Designing a minibinder against a UspA-family universal stress protein from Arachidicoccus

The surface in question is a mixed one. At its center is an exposed target strand, Val143 to Pro147, whose edge can pair with a strand from a binder. On one side lies a greasy helix face (Leu28, Ala31, Leu32), with Ile3 to Phe5 and Val112 nearby. On the other are the loop leucines Leu123, Leu126 and Leu127, and the stretch from Val136 to Val141, which carries the positive charges of Arg137 and Lys140. The target is a nucleotide-binding universal stress protein of the UspA family, and the sequence may be one domain of it. Everything below, structures and outcomes alike, was computed; nothing was measured in a lab.

Target sequence: MSIVFKKMLIAVDGSPCSENAAKKGLELAVALQIPVALFSVIDRSQEIIPTDLEVKPIQTGAFLQEQARKNIRQIMEKYIPKSMEGHVHEVFTEGLPREEILLKLKEWDAEVLVVGTHGRKGLAHLLLGSTAEYLVRHAKVPVLVVPYEGKDL

The binder is a 78-residue minibinder. Its third strand lies along the target strand, with backbone hydrogen bonds from binder Ile49 to target Val145 and from binder Ala51 to target Val143. Its second strand faces the loops, and its second helix covers the greasy helix face.

Starting binder sequence: MTIAERVQEYVAAWRANREGLDERLIADFDAEDRRLYFGYRPSSGDLVIVAIPVEDADAIEDGVEFARRVFDLAEDDQ

Predicted starting complex, target first:
């Protein structure tokens, strides 16, 4: 070999697709003995803007942050083996996921990106979500794409 | 040698060294995206896909090696 991949970034967003990707990515990271960043981007475009009628903000920035932290904590509790203790990092940021993930790859010098997607066809015709497709097309490192093969999404 | 021809050469060598790979390994090069895609379904596991940027010749070799390691590890989980 040569080539030793030293750092893995796993993008997570609370979906079953991203949870499955995190599970597979962590299994790979254990086998490769490399550190992992579980990276969650808080997309504030998901905030509900109050109207003049009844103001009950349901998904504020603070709420979105708490949901992201809860999601990461659940992934860590379910899938972190003892051998990875101290080698899995939680990272949170605010912004557009497609942009923040690419920036973090560069900033952290990650050597592989793991993302989940809804895959229903072969390689050349894989049905990617808009974020995953953008990442595959723009990442400068290999991207491990973990299809979630549920039929009735 | 074109990028596509080099990819075919690496894939052919990979298949020659592993029985049964023809049925479980799909490789495709997308010239517009400049991406090499490998898809692999282990004997008893879920599909695994690796998308590799191909900026230059060194990226091809590095990406193929990464894909080989990922797929070997996926197969060993059986």

Each trial was compared with the working design, meaning the best one so far.

1. The mutations were isoleucine 26 to glycine, glycine 39 to proline, alanine 51 to tyrosine and leucine 73 to tyrosine. Ile26 packed on target Leu123, Gly39 only came near it, Ala51 packed on Val136, and Leu73 sat on Leu28, Ala31 and Leu32. By the model, binding was about as likely as before, so the working design stayed as it was. Tyr51 added contact with Val145 and kept its backbone bonds, but residue 26 lost Leu123 and Tyr73 lost Leu32. Gains and losses may have cancelled out.

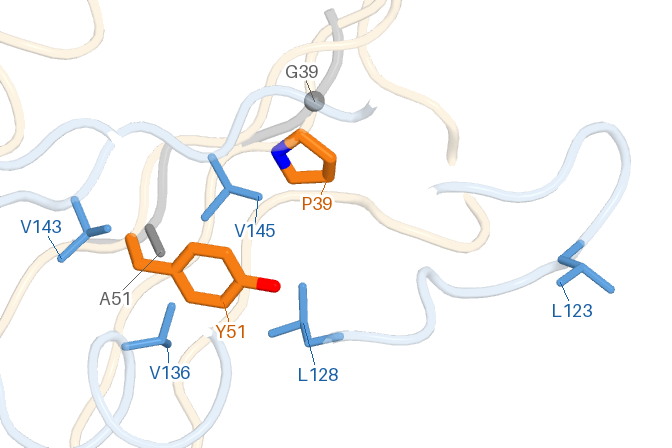
Alanine 51 to tyrosine and glycine 39 to proline, with the old side chains in gray, the new ones in orange and target residues Leu123, Val136, Val143 and Val145 in blue. Only one of the repeated predictions is pictured each time, with dashes for its possible hydrogen bonds; the text counts only contacts that most of the models share.

2. Here the only mutation was proline 53 to aspartate. Pro53, on the binder's third strand, packed on target Lys140 and Val141. The change was predicted to weaken binding by a wide margin, and it was dropped. The model gave no trustworthy placement for Asp53, so its contacts can't be read. Probably a charged side chain suits the greasy contact with Val141 badly, even with Lys140 close by.

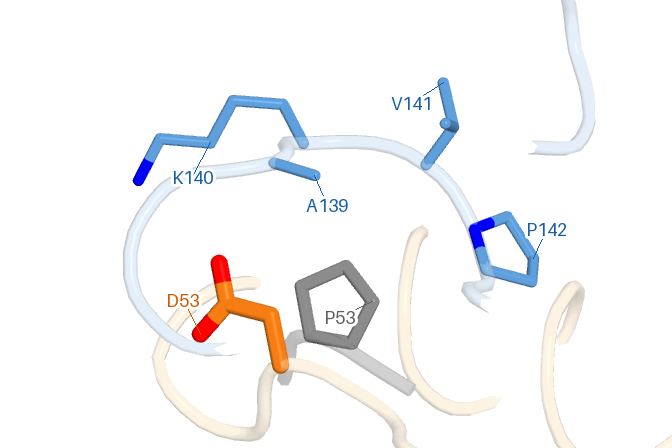
Proline 53 to aspartate, near target Ala139, Lys140, Val141 and Pro142.

3. Glutamate 55 to asparagine came next. Glu55 sits in a binder loop, and its contact with target Lys140 was marginal. Predicted binding hardly moved, and the mutation was not kept. Asn55 had no lasting contact with the target, while Ile49 lost Pro147 and Leu73 lost Leu32. Giving up a negative charge probably cost little because it was doing little there.

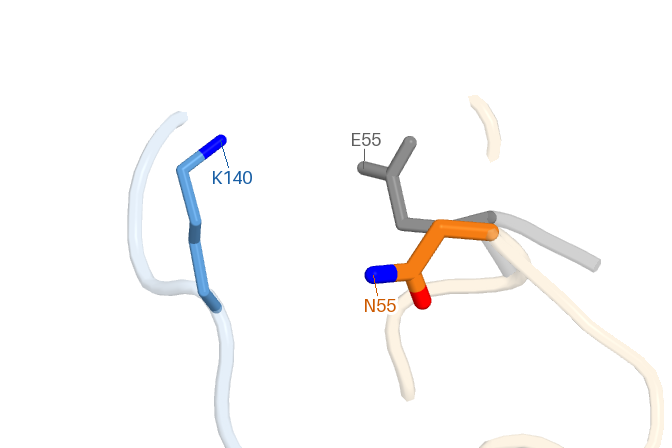
Glutamate 55 to asparagine, near target Lys140.

4. Three mutations were made together: arginine 35 to glutamine, arginine 41 to histidine and leucine 47 to valine. Arg35 hydrogen-bonded to the target backbone at Val136, Arg137 and Ala139, Arg41 formed a salt bridge with Glu149, and Leu47 packed on Pro147. The trio was less likely to bind, by the model, and was set aside. None of the new side chains could be placed reliably. Lost positive charge and lost greasy bulk are both plausible reasons, but the trial can't separate them.

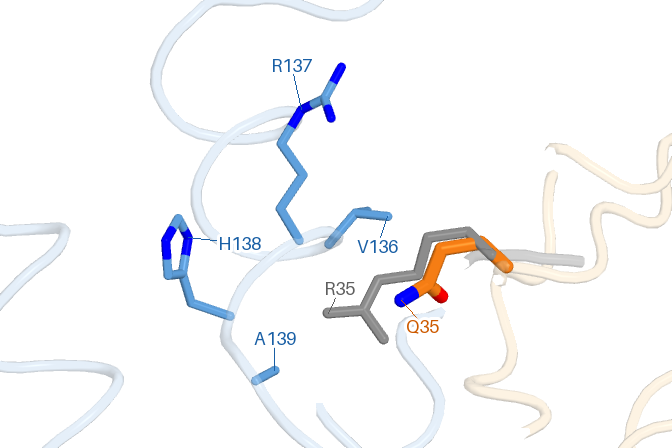
Arginine 35 to glutamine, near target Val136, Arg137, His138 and Ala139.

5. Aspartate 33 to asparagine was tried alone. Asp33, in a binder loop, packed on target Arg137 and formed a salt bridge with it. This mutation was predicted to strengthen binding, and it was carried forward. Asn33 still packed on Arg137, with a hydrogen bond in place of the salt bridge. The contacts alone don't explain a gain; one possibility is that a neutral side chain pays less than a charged one for being stripped of water.

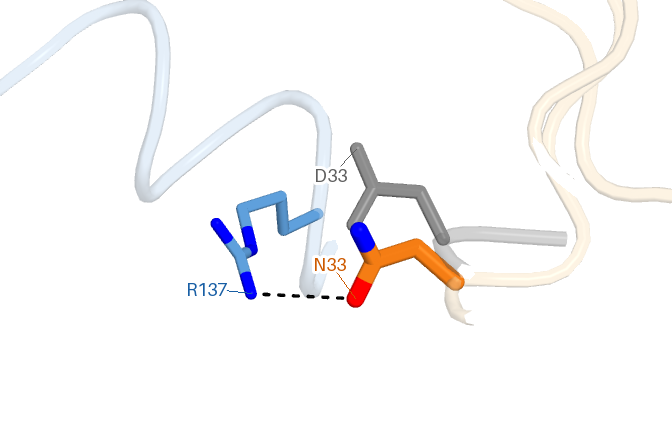
Aspartate 33 to asparagine, near target Arg137.

6. Tryptophan 14 to phenylalanine changed a residue on the binder's first helix that had no lasting contact with the target. Binding was predicted to stay about the same, and Trp14 was retained. Phe14 didn't reach the target either. One aromatic side chain replaced another away from the interface, so a small effect is unsurprising.

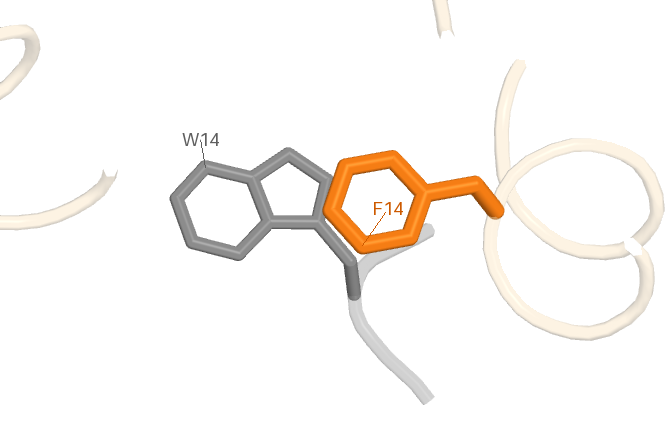
Tryptophan 14 to phenylalanine, with the old binder laid over the new pose and no target residue close enough to draw.

7. Valine 48 to leucine was a change on the third strand, where Val48 made only slight contact with target Leu144 and Val145. With leucine there the design was more likely to bind, by the model, and the mutation joined the working design. Leu48 packed firmly on Leu144, although Tyr37 lost Leu123. The larger greasy side chain probably fills space that valine left open.

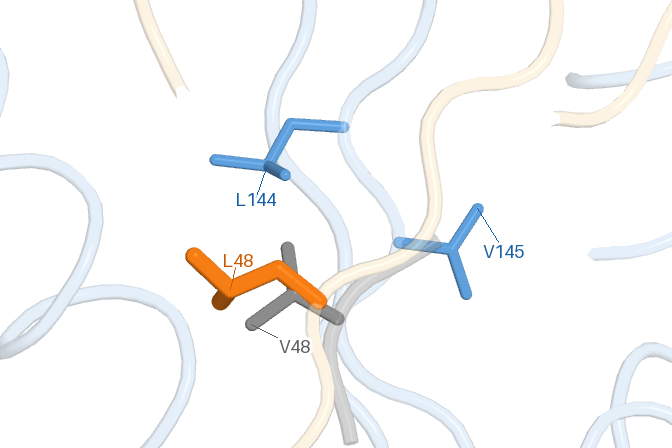
Valine 48 to leucine, near target Leu144 and Val145.

8. Phenylalanine 38 to leucine altered a second-strand residue with no lasting target contact. The model saw no real difference in binding, and Phe38 stayed. Leu38 made no target contact either, though Tyr37 lost Leu126 and Ile49 lost Val145. Both side chains are greasy, which may be all this position needs.

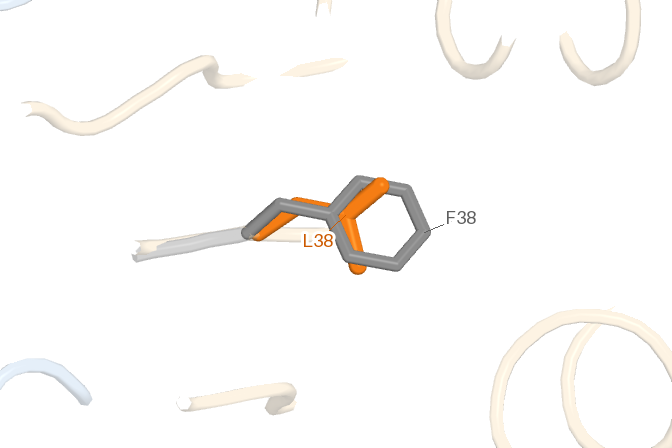
Phenylalanine 38 to leucine, with no target residue close enough to draw.

9. Tyrosine 40 to arginine was also on the second strand and also away from the target. It was predicted to weaken binding, so Tyr40 was kept. Arg40 made no lasting contact, and the one interface loss was Ile49's packing on Val145. The contacts give no full explanation; an aromatic ring may matter here to the binder itself.

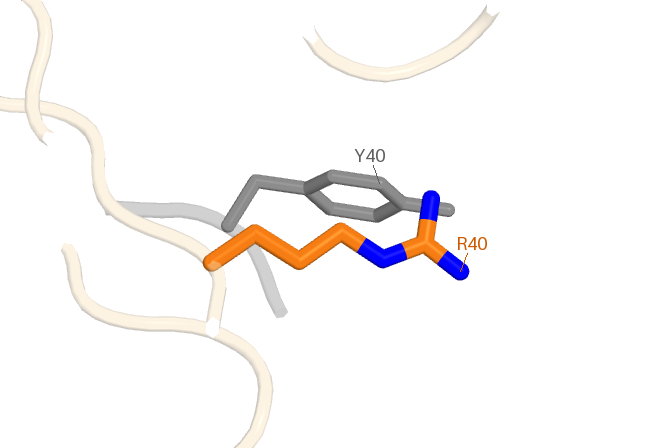
Tyrosine 40 to arginine, with no target residue close enough to draw.

10. This trial combined asparagine 33 back to aspartate, proline 53 to aspartate and leucine 73 to alanine. Asn33 packed on target Arg137, Pro53 on Lys140 and Val141, and Leu73 on Leu28, Ala31 and Leu32. The combination was less likely to bind, by the model, and was rejected. Asp33 regained its salt bridge with Arg137, but Asp53 and Ala73 were left with only glancing contacts. Less greasy surface at 53 and 73 is a likely reason, though the shares are unknown.

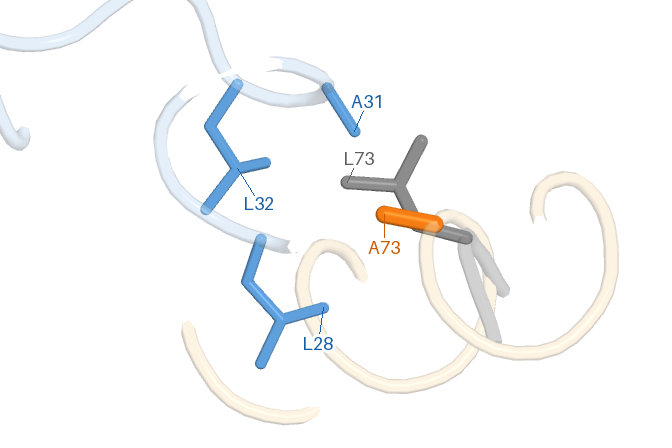
Leucine 73 to alanine, near target Leu28, Ala31 and Leu32.

11. Leucine 48 to tyrosine revisited the third strand, where Leu48 packed on target Leu144. Tyrosine was predicted to weaken binding, and leucine stayed. Tyr48 still packed on Leu144, but around it Tyr37 lost Leu126, Leu47 lost Pro147 and Ile49 lost Val145. The larger, more polar side chain may have disturbed its neighbors.

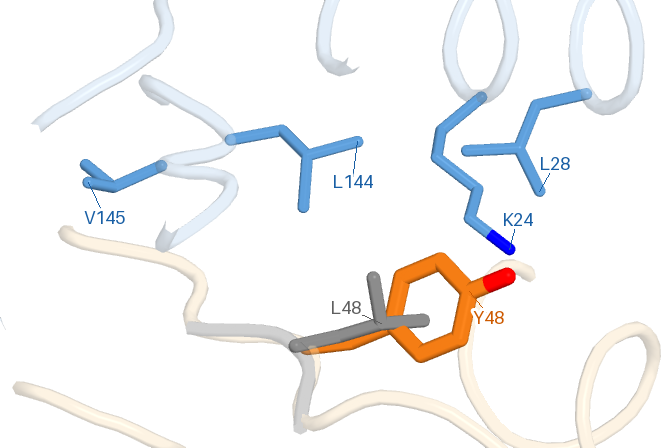
Leucine 48 to tyrosine, near target Lys24, Leu28, Leu144 and Val145.

12. Arginine 35 to lysine kept the positive charge at a position that hydrogen-bonded to the target backbone at Val136, Arg137 and Ala139. Predicted binding was practically unchanged, and arginine remained. Lys35 kept the hydrogen bonds to Val136 and Ala139 and still packed on Arg137. Similar charge and length probably account for the small effect.

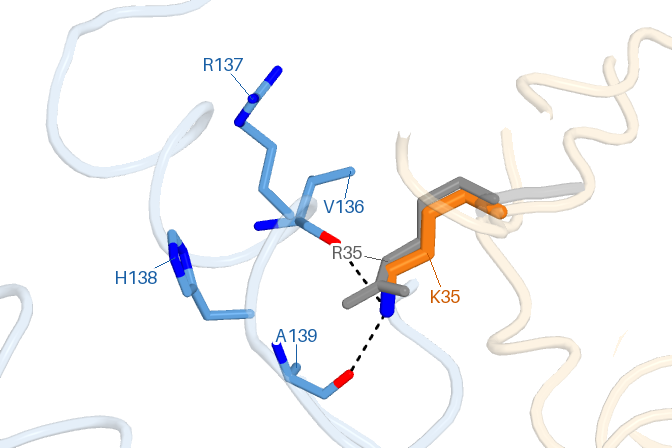
Arginine 35 to lysine, near target Val136, Arg137, His138 and Ala139.

13. Tyrosine 37 to tryptophan swapped one aromatic for a larger one on the second strand. Tyr37 packed on target Leu126 and Val136. The model rated the two about equal, and tyrosine was kept. Trp37 held Val136 and exchanged Leu126 for Leu123. Either ring seems able to cover this greasy patch.

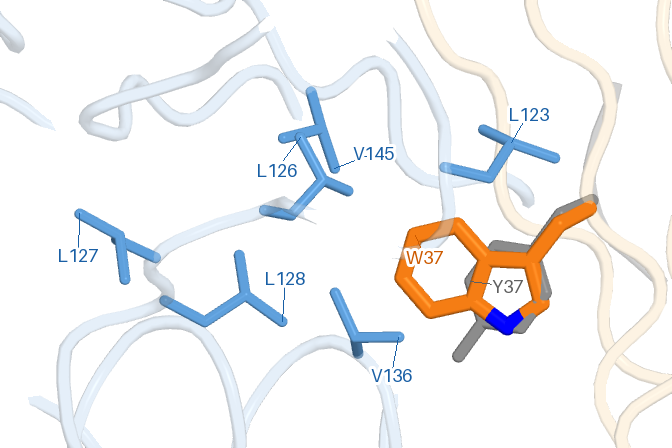
Tyrosine 37 to tryptophan, near target Leu123, Leu126, Val136 and Val145.

14. The mutations were aspartate 46 to glutamate, aspartate 56 to threonine and aspartate 62 to arginine. Asp46 sat near target Glu149, a like charge; Asp56 touched nothing; Asp62 was only close to Phe5. Together they were predicted to strengthen binding, and all three were carried forward. Arg62 packed on Ile3, hydrogen-bonded to the backbone of Val4 and formed a salt bridge with Glu111. Glu46 came near only Asn20, and Thr56 made no contact. The new opposite-charge pair at 62 is the likeliest contributor, but the trial doesn't isolate it.

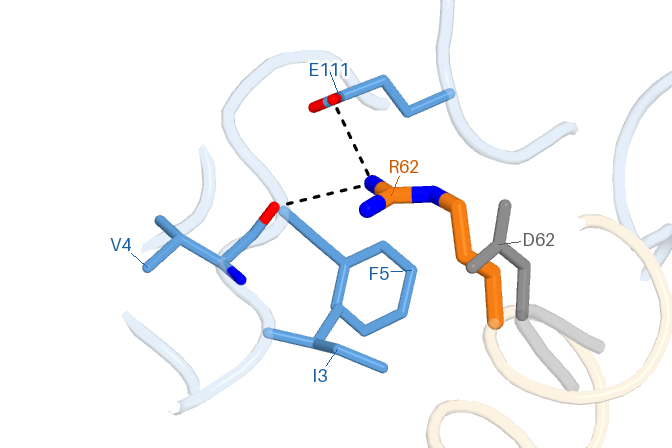
Aspartate 62 to arginine, near target Ile3, Val4, Phe5 and Glu111.

15. Leucine 73 to isoleucine was a subtle change on the second helix, where Leu73 packed on target Leu28, Ala31 and Leu32. It left predicted binding about where it was, and leucine stayed. Ile73 touched the same three residues. The two side chains are equally greasy and the same size, which fits the result.

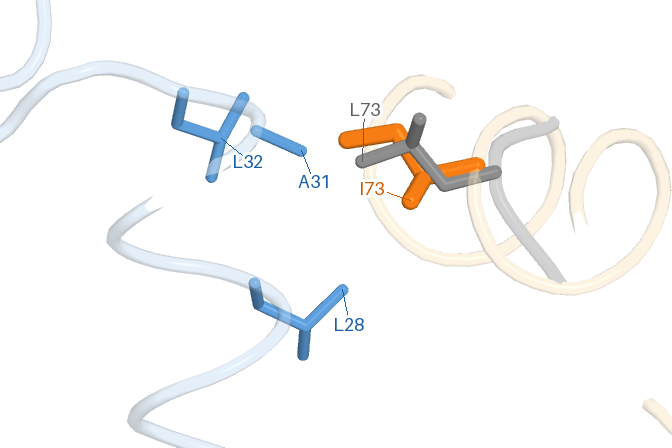
Leucine 73 to isoleucine, near target Leu28, Ala31 and Leu32.

16. Four mutations went in together: alanine 51 to tryptophan, glycine 63 to asparagine, phenylalanine 66 to valine and valine 70 to tryptophan. Ala51 packed on target Val136, Gly63 was just within reach of Pro142, Phe66 packed on Phe5 and Val112, and Val70 on Leu28. The set was predicted to weaken binding greatly, and none was kept. Trp51 and Trp70 gained contacts, but Val66 lost Val112, Tyr37 lost Val136, and Leu48 lost Lys24 and Val146. Too much bulk in a packed interface is a reasonable guess, with no single culprit shown.

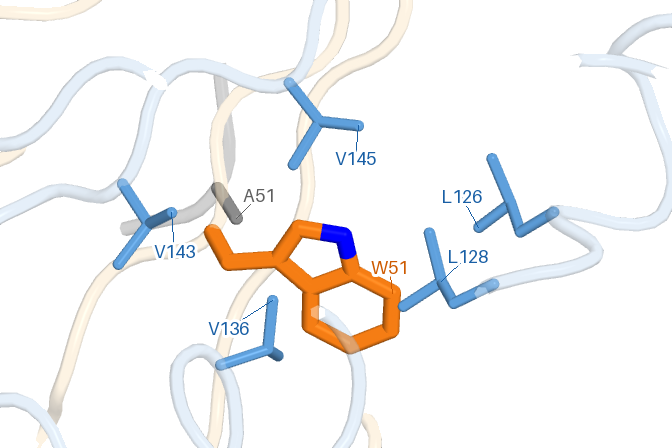
Alanine 51 to tryptophan, near target Leu126, Val136, Val143 and Val145.

17. Aspartate 28 to glutamate lengthened an acidic side chain on the binder's first strand that had no lasting target contact. By the model, the design was neither more nor less likely to bind, and aspartate stayed. Glu28 did pack on Leu123. A charged side chain probably gains little against a leucine.

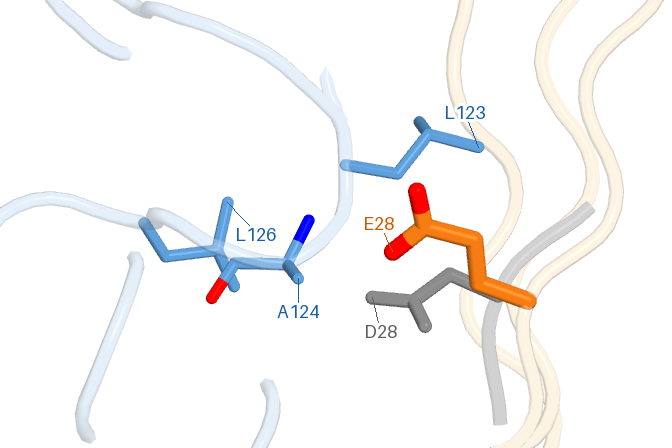
Aspartate 28 to glutamate, near target Leu123, Ala124 and Leu126.

18. The mutations were valine 11 to isoleucine, arginine 24 to glutamate, phenylalanine 29 to tyrosine and aspartate 76 to alanine. None of the old residues had a lasting contact with the target. The set was more likely to bind, by the model, and all four were adopted. Glu24 came only within reach of Gly122 and Leu123, and the other three still touched nothing. Elsewhere, Asp28 and Tyr37 gained Leu123, and Phe66 gained Pro142. The direct contacts don't say which mutation helped.

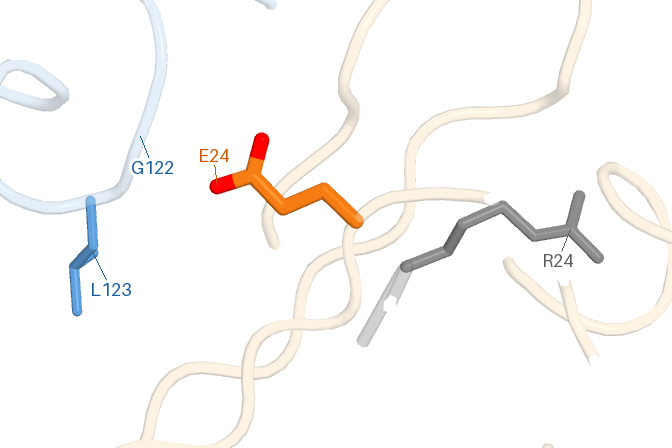
Arginine 24 to glutamate, near target Gly122 and Leu123.

The working design after trial 18 was the best overall, and its predicted binding was far stronger than the starting design's. It carries valine 11 to isoleucine, arginine 24 to glutamate, phenylalanine 29 to tyrosine, aspartate 33 to asparagine, aspartate 46 to glutamate, valine 48 to leucine, aspartate 56 to threonine, aspartate 62 to arginine and aspartate 76 to alanine.

Final binder sequence: MTIAERVQEYIAAWRANREGLDEELIADYDAENRRLYFGYRPSSGELLIVAIPVETADAIERGVEFARRVFDLAEADQ

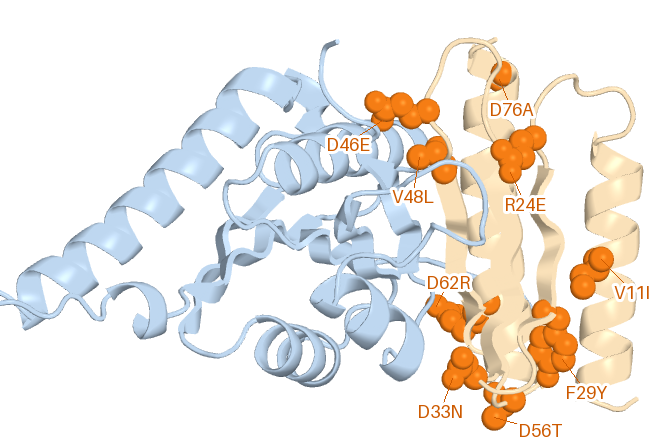
The whole final complex, with the target in pale blue, the binder in pale orange and the side chains that differ from the start as orange spheres.

What does this target want from a binder? The predictions favor a strand laid along target Val143 to Val145, held by the backbones of binder residues 49 and 51. Within that strand, position 48 does best with leucine: valine and tyrosine both scored as weaker binders. Position 53 favors proline, since aspartate was strongly unfavorable alone and also appeared in a losing trio.

Position 35 wants a long, positively charged side chain that can hydrogen-bond to the target backbone around Val136 to Ala139; arginine and lysine looked equivalent. Position 37 wants an aromatic against the loop leucines and Val136. Position 73 wants a greasy side chain against Leu28, Ala31 and Leu32, with leucine and isoleucine interchangeable; alanine was tried only in a losing trio. Asparagine beat aspartate at 33 in the one direct test, though its contact with Arg137 is not a steady feature of the final model. Arginine at 62, facing Glu111, looks promising but was never tested alone.

The predictions advise against a charge at 53, oversized side chains at 48, and arginine at 40, even though residue 40 never touches the target. Large aromatics at 51 remain an open question, because they were tried only alongside other mutations.